Researcher: What is the target?

Modeller: It is a p60 katanin-type AAA family ATPase from the archaeal family Sulfolobaceae, or possibly one domain of it. The site is a helical surface mixing hydrophobic and charged side chains.

Researcher: The target sequence is: MSAQVMLEDMARKYAILAVKADKEGKVDDAITYYKKAIEVLSQIIVLYPESVARTAYEQMINEYKKRISYLEKVLPASSDGSG

The starting nanobody is: QVQLVESGGGLVQAGGSLRLSCAASGRGVSFLSFGWFRQAPGKERDIVAAIFVSVGNAYYADSVKGRFTISRDNAKNTVYLQMNSLKPEDTAVYYCNAVYEDERTGKIKGSWGQGTQVTVSS

Numbering runs sequentially along each chain, without an antibody scheme. How do they meet?

Modeller: Mainly through the binder's CDR2 and CDR3 loops and some framework residues. All structures and binding outcomes here are computed, and none has been tested by experiment.

Researcher: Each round is compared with the best design so far. What does phenylalanine in place of Ser54, in CDR2, do?

Modeller: Predicted binding is weaker. Ser54 lies against the target's Lys35 and hydrogen-bonds to Glu39 through both backbone and side chain. The variant has no reliable pose, perhaps because the ring lacks serine's hydroxyl.

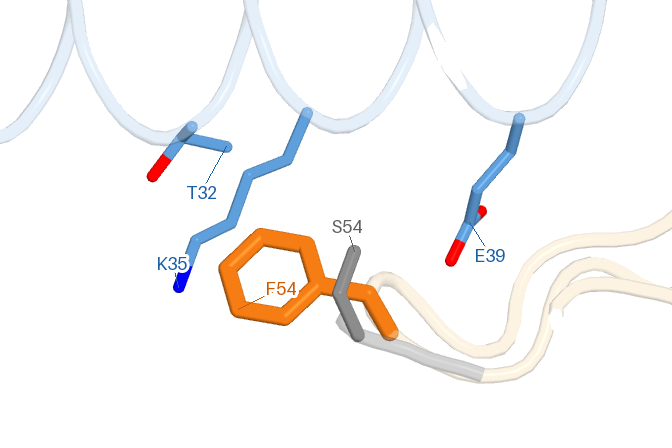
Phenylalanine in place of Ser54 near the target's Lys35 and Glu39, with the old side chain gray, the new one orange and target residues blue. Here and below, any dashes link polar atoms that lie close in one sampled model; the discussion ignores those that don't recur across predictions.

Researcher: And leucine in place of Tyr59, also in CDR2?

Modeller: That is a better predicted binder, and it carries forward. Leucine keeps tyrosine's contacts with the target's Met6 and Met10, and may fit those flexible, nonpolar side chains more snugly. Binder Ile47 also reaches target Ala3, and binder Asn57 hydrogen-bonds to target Tyr14.

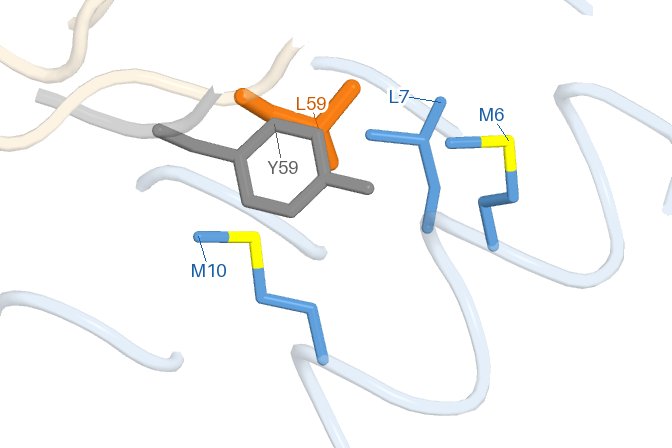
Leucine in place of Tyr59, with the target's Met6, Leu7 and Met10.

Researcher: What about aspartate in place of Gly110, in CDR3?

Modeller: It is predicted to bind far more weakly. Glycine only grazes the target's Val46, and the variant cannot be placed with confidence. There may be little room for a side chain there.

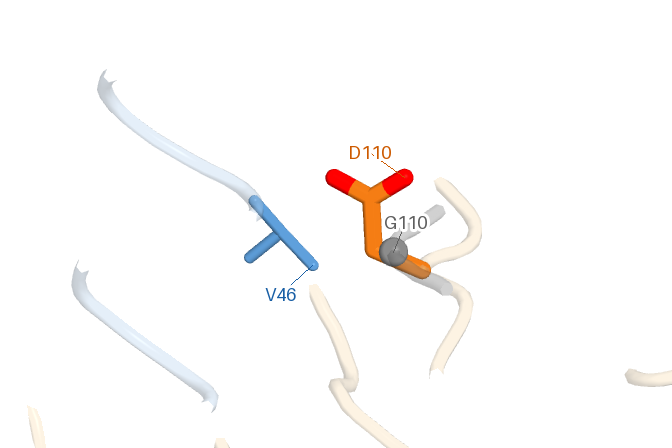
Aspartate in place of Gly110, beside the target's Val46.

Researcher: Aspartate in place of Asn57, in CDR2?

Modeller: Predicted binding is much stronger, so this becomes the best design so far. Aspartate keeps the hydrogen bond to the target's Tyr14 and adds a salt bridge with Lys36. The two side chains are nearly the same shape, which points to charge as the cause.

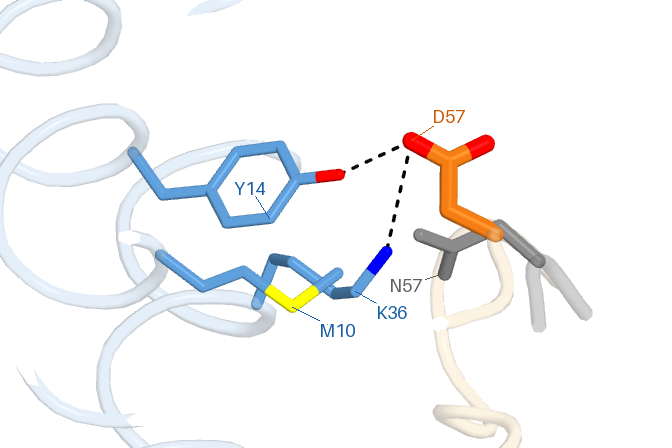
Aspartate in place of Asn57, with the target's Met10, Tyr14 and Lys36.

Researcher: Now alanine in place of Ser33, in CDR1, with isoleucine in place of Phe52, in CDR2?

Modeller: The pair is predicted to bind more tightly, and both stay. Ala33 rests against the target's Gln43, where serine made a hydrogen bond, and binder Phe34 gains a backbone hydrogen bond to that glutamine. Ile52 retains the target's Lys36, Glu39 and Val40, trading Met10 for Tyr14. Binder Asp57 now pairs with target Lys13 and holds Tyr14 by a backbone bond. Smaller side chains may let the loops settle closer, though neither mutation can be credited alone.

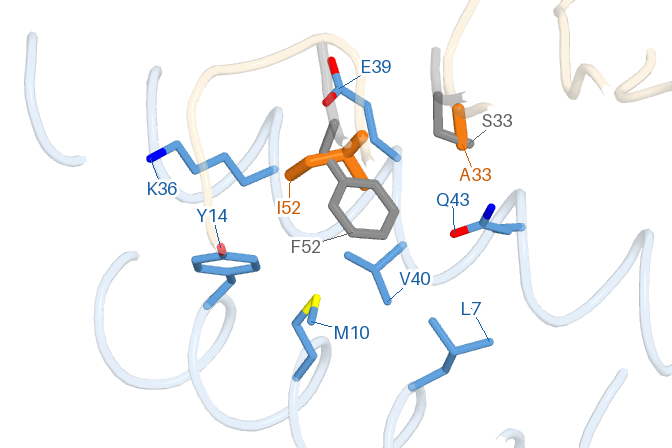
Alanine in place of Ser33 and isoleucine in place of Phe52, with target residues including Tyr14, Lys36, Glu39 and Gln43.

Researcher: How does threonine in place of Phe34, in CDR1, fare?

Modeller: It is a much poorer predicted binder. The backbone hydrogen bond to the target's Gln43 fades to a slight touch, and binder Asp57 loses its bridge to target Lys13. The ring probably supports the nanobody's fold and so positions that backbone.

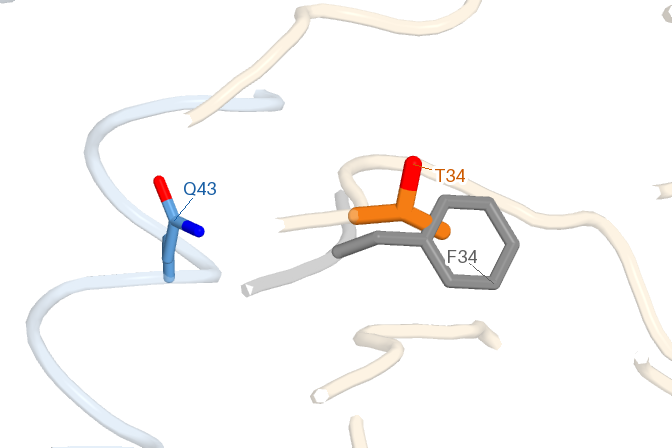
Threonine in place of Phe34, near the target's Gln43.

Researcher: Tyrosine in place of Asp57?

Modeller: Predicted binding is far weaker. Aspartate engages the target's Lys13 and Tyr14, whereas the variant finds no dependable pose. A neutral ring cannot form the salt bridge, which likely matters.

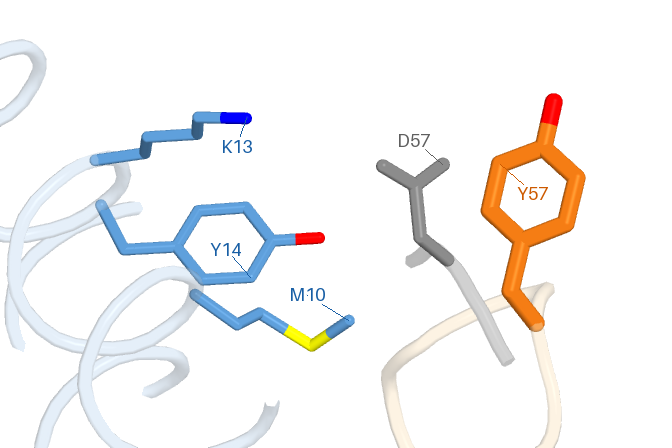
Tyrosine in place of Asp57, with the target's Met10, Lys13 and Tyr14.

Researcher: Glutamine in place of Gly56, in CDR2, plus tryptophan in place of Glu101, in CDR3?

Modeller: Together they are predicted to bind much more weakly. Glycine brushes the target's Tyr14 and Lys36, while glutamine makes no lasting contact. Tryptophan lies against the target's Lys65 but gives up glutamate's salt bridge, and binder Asp57 loses its own. Those lost charge pairs are a plausible cause.

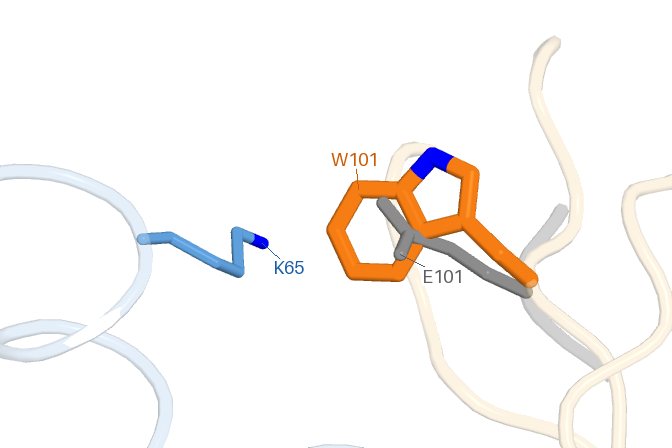
Tryptophan in place of Glu101, beside the target's Lys65.

Researcher: Tyrosine in place of Val53, in CDR2, with leucine in place of Asp57?

Modeller: This is a far poorer predicted binder, with no trustworthy pose. Val53 sits lightly by the target's Glu39, where a ring may crowd the loop, and leucine cannot pair with the target's Lys13. Either could be responsible.

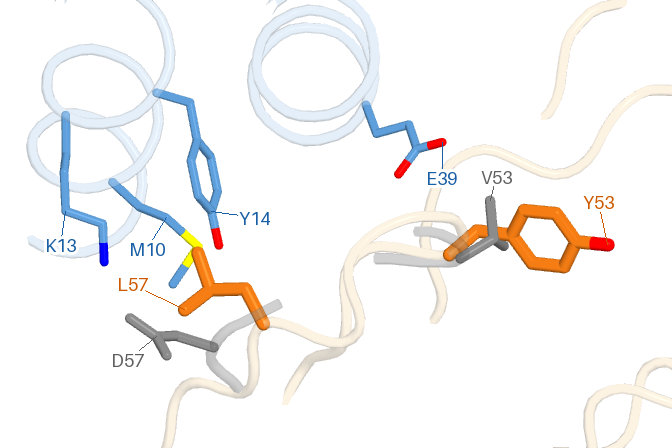
Tyrosine in place of Val53 and leucine in place of Asp57, laid onto the earlier pose near the target's Lys13, Tyr14 and Glu39.

Researcher: Asparagine in place of Gly56 and phenylalanine in place of Asp57?

Modeller: Predicted binding is much weaker, and the placement is uncertain. The pair removes both a flexible glycine and the acid facing the target's Lys13. That again suggests position 57 favors a negative charge, without isolating it.

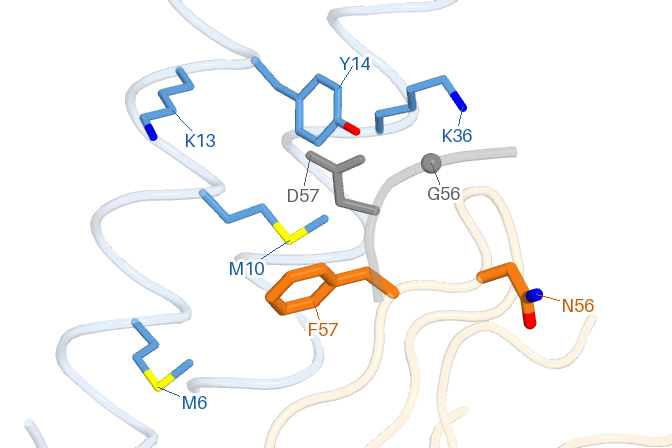
Asparagine in place of Gly56 and phenylalanine in place of Asp57, with target residues including Lys13, Tyr14 and Lys36.

Researcher: What about restoring phenylalanine in place of Ile52 and tyrosine in place of Leu59?

Modeller: That is predicted to bind far more weakly. Phe52 exchanges the target's Tyr14 and Lys36 for Met10 and Gln43, while Tyr59 leaves Met10 for Ala3. Binder Phe34 and Val55 lose their backbone bonds to the target, so the rings seem to shift how the nanobody sits.

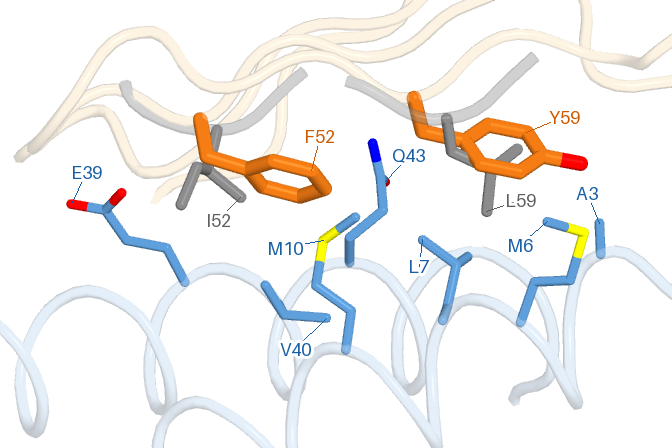
Phenylalanine in place of Ile52 and tyrosine in place of Leu59, with target residues including Met6, Met10, Glu39 and Gln43.

Researcher: Tyrosine in place of Ile51, in CDR2, and phenylalanine in place of Lys109, in CDR3?

Modeller: The result is a much poorer predicted binder. Position 51 loses its faint contact with the target's Gln43, and position 109 still only skims Val46. Binder Ile52 lets go of target Tyr14 and Lys36, perhaps because its bulkier neighbor distorts CDR2.

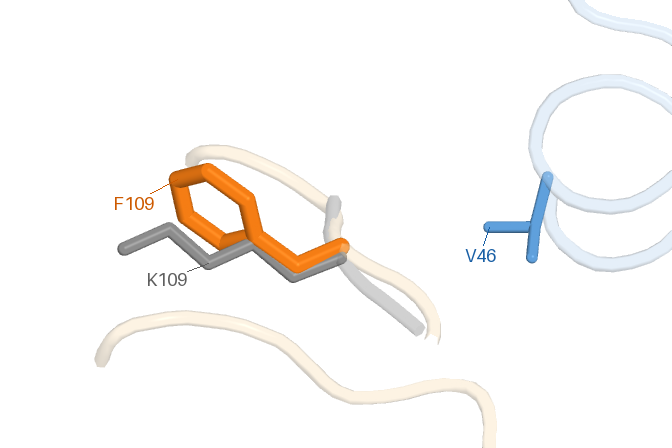
Phenylalanine in place of Lys109, near the target's Val46.

Researcher: Serine in place of Ile51, with glutamine in place of Val99, in CDR3?

Modeller: Predicted binding is far weaker, and no convincing pose emerges. Val99 nestles among the target's Ser42, Gln43 and Val46, which may not suit a longer, polar side chain. Serine could also leave CDR2 poorly supported.

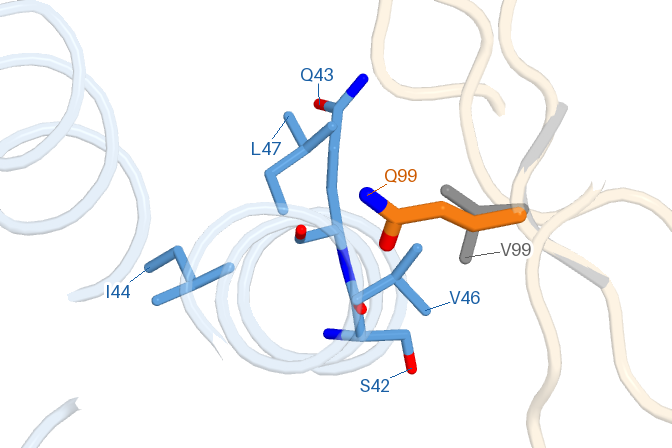
Glutamine in place of Val99, laid onto the earlier pose near the target's Ser42, Gln43 and Val46.

Researcher: Proline in place of Gly56?

Modeller: It is predicted to bind more weakly. Proline makes no stable target contact, binder Ile52 loses target Tyr14, and binder Val55 loses its backbone bond to target Lys36. Proline's rigid backbone probably reshapes the turn.

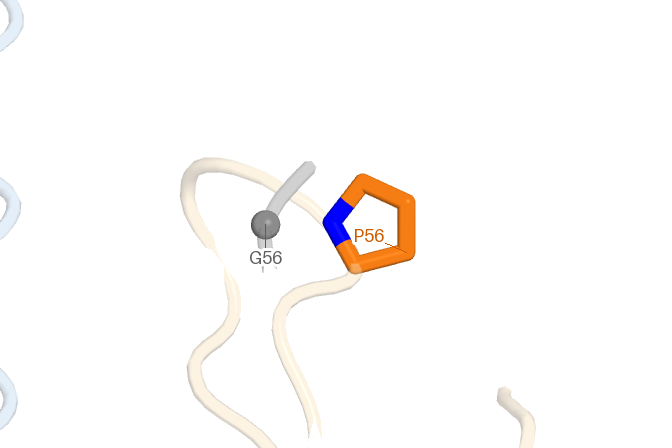
Proline in place of Gly56, with the old binder laid onto the new pose and no target residue close enough to draw.

Researcher: Glycine in place of Val55, in CDR2, and serine in place of Asp102, in CDR3?

Modeller: Predicted binding is stronger, and both carry forward. The contacts do not explain it. Position 55 gives up its backbone bond to the target's Lys36, binder Asp57 loses its backbone bond to target Tyr14, and neither residue at 102 holds the target. Glycine might relax the turn.

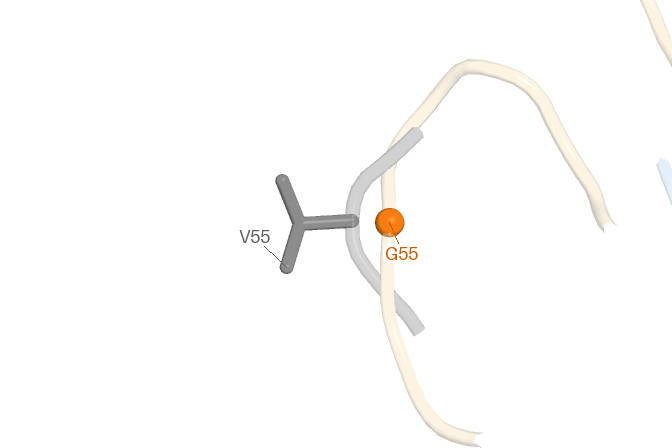
Glycine in place of Val55, with no target residue close enough to draw.

Researcher: Tyrosine in place of Gly55, with valine in place of Gly110?

Modeller: That is a far poorer predicted binder, without a credible pose. Gly55 just reaches the target's Tyr14 and Lys36, and Gly110 its Val46. Added bulk at either spot may obstruct the fit.

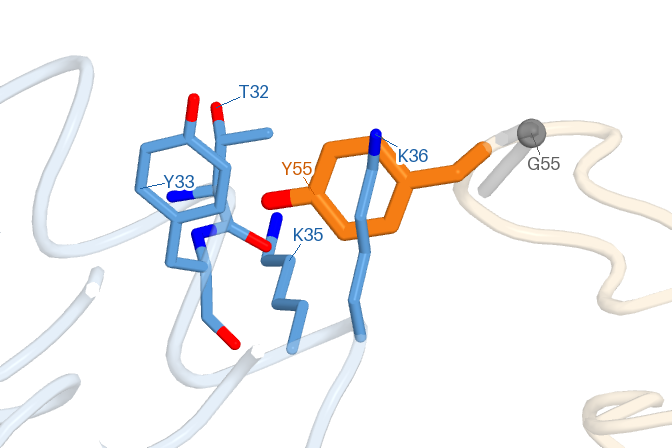
Tyrosine in place of Gly55, laid onto the earlier pose near the target's Thr32, Tyr33, Lys35 and Lys36.

Researcher: Aspartate in place of Gly56?

Modeller: Predicted binding is about the same, so glycine stays. The new aspartate forms no persistent target contact. Binder Asp57 gains contacts with the target's Tyr14 and Lys36, to no net benefit.

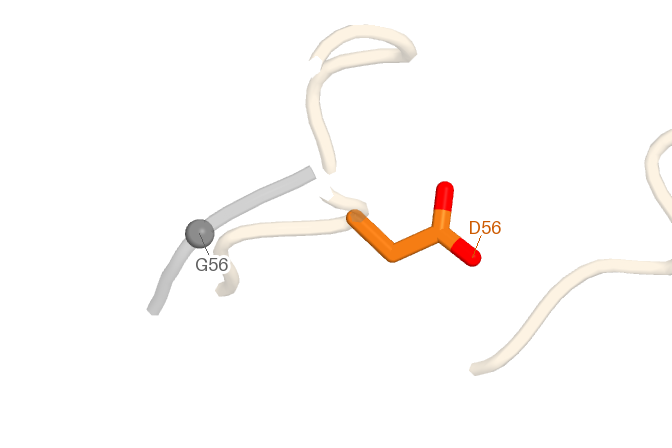
Aspartate in place of Gly56, with the old binder laid onto the new pose and no target residue close enough to draw.

Researcher: Asparagine in place of Gly55 and isoleucine in place of Val99?

Modeller: This variant is predicted to bind more weakly. Asparagine leans on the target's Lys36 more than glycine does, and isoleucine keeps valine's partners, Ser42, Gln43 and Val46. The contacts give no clear reason.

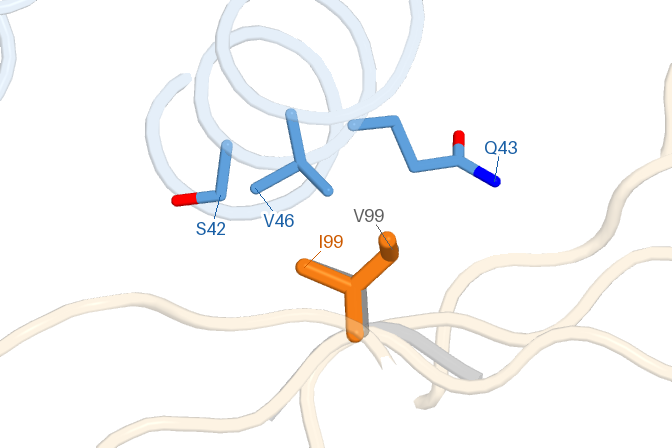
Isoleucine in place of Val99, with the target's Ser42, Gln43 and Val46.

Researcher: Leucine in place of Ile51?

Modeller: Predicted binding is essentially unchanged, and isoleucine stays. The light contact with the target's Gln43 disappears, while binder Asp57 picks up target Tyr14 and Lys36. A similar hydrophobic side chain apparently supports the loop equally well.

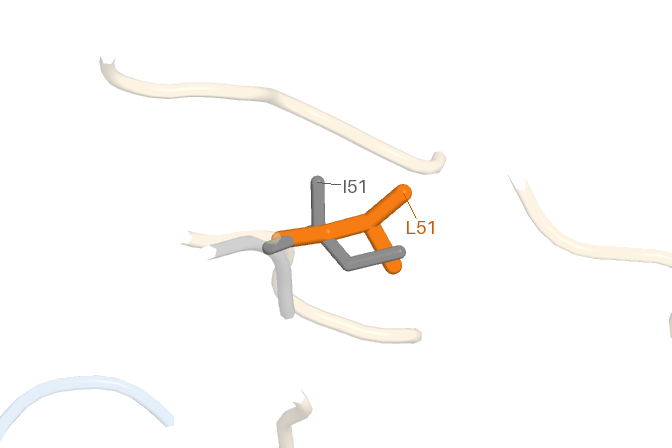
Leucine in place of Ile51, with no target residue close enough to draw.

Researcher: Which design is best overall?

Modeller: The one carrying Ala33, Ile52, Gly55, Asp57, Leu59 and Ser102. It is a far better predicted binder than the start, with a confidently modelled interface.

Its sequence is: QVQLVESGGGLVQAGGSLRLSCAASGRGVSFLAFGWFRQAPGKERDIVAAIIVSGGDALYADSVKGRFTISRDNAKNTVYLQMNSLKPEDTAVYYCNAVYESERTGKIKGSWGQGTQVTVSS

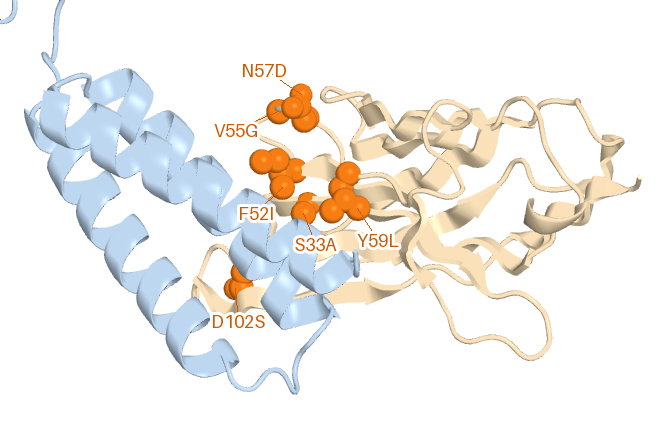
The final complex, with the target pale blue, the binder pale orange and side chains that differ from the start as orange spheres.

Researcher: What does this target want from a binder?

Modeller: The predictions favor compact hydrophobic side chains: Leu59 on the target's Met6, Leu7 and Met10, Ile52 among Tyr14, Lys36, Glu39 and Val40, and Val99 against Ser42, Gln43 and Val46. Binder Phe37 and Trp112 cover target Leu47, and binder Ile108 meets target Ser42 and Ile61.

Polar anchors complete the interface. Binder Ser54 and the Val53 backbone hydrogen-bond to target Glu39, the Phe34 backbone to target Gln43, and binder Glu101 pairs with target Lys65. Aspartate is favored at 57, near the target's lysines, although its partners shift and it shows no firm contact in the final model.

The predictions disfavor rings at 54 and 57, the paired rings at 52 and 59, threonine at 34, proline at 56 and aspartate at 110. Less certainly, since the evidence comes from paired mutations, they favor glycine at 55 and a medium-sized hydrophobic side chain at 51.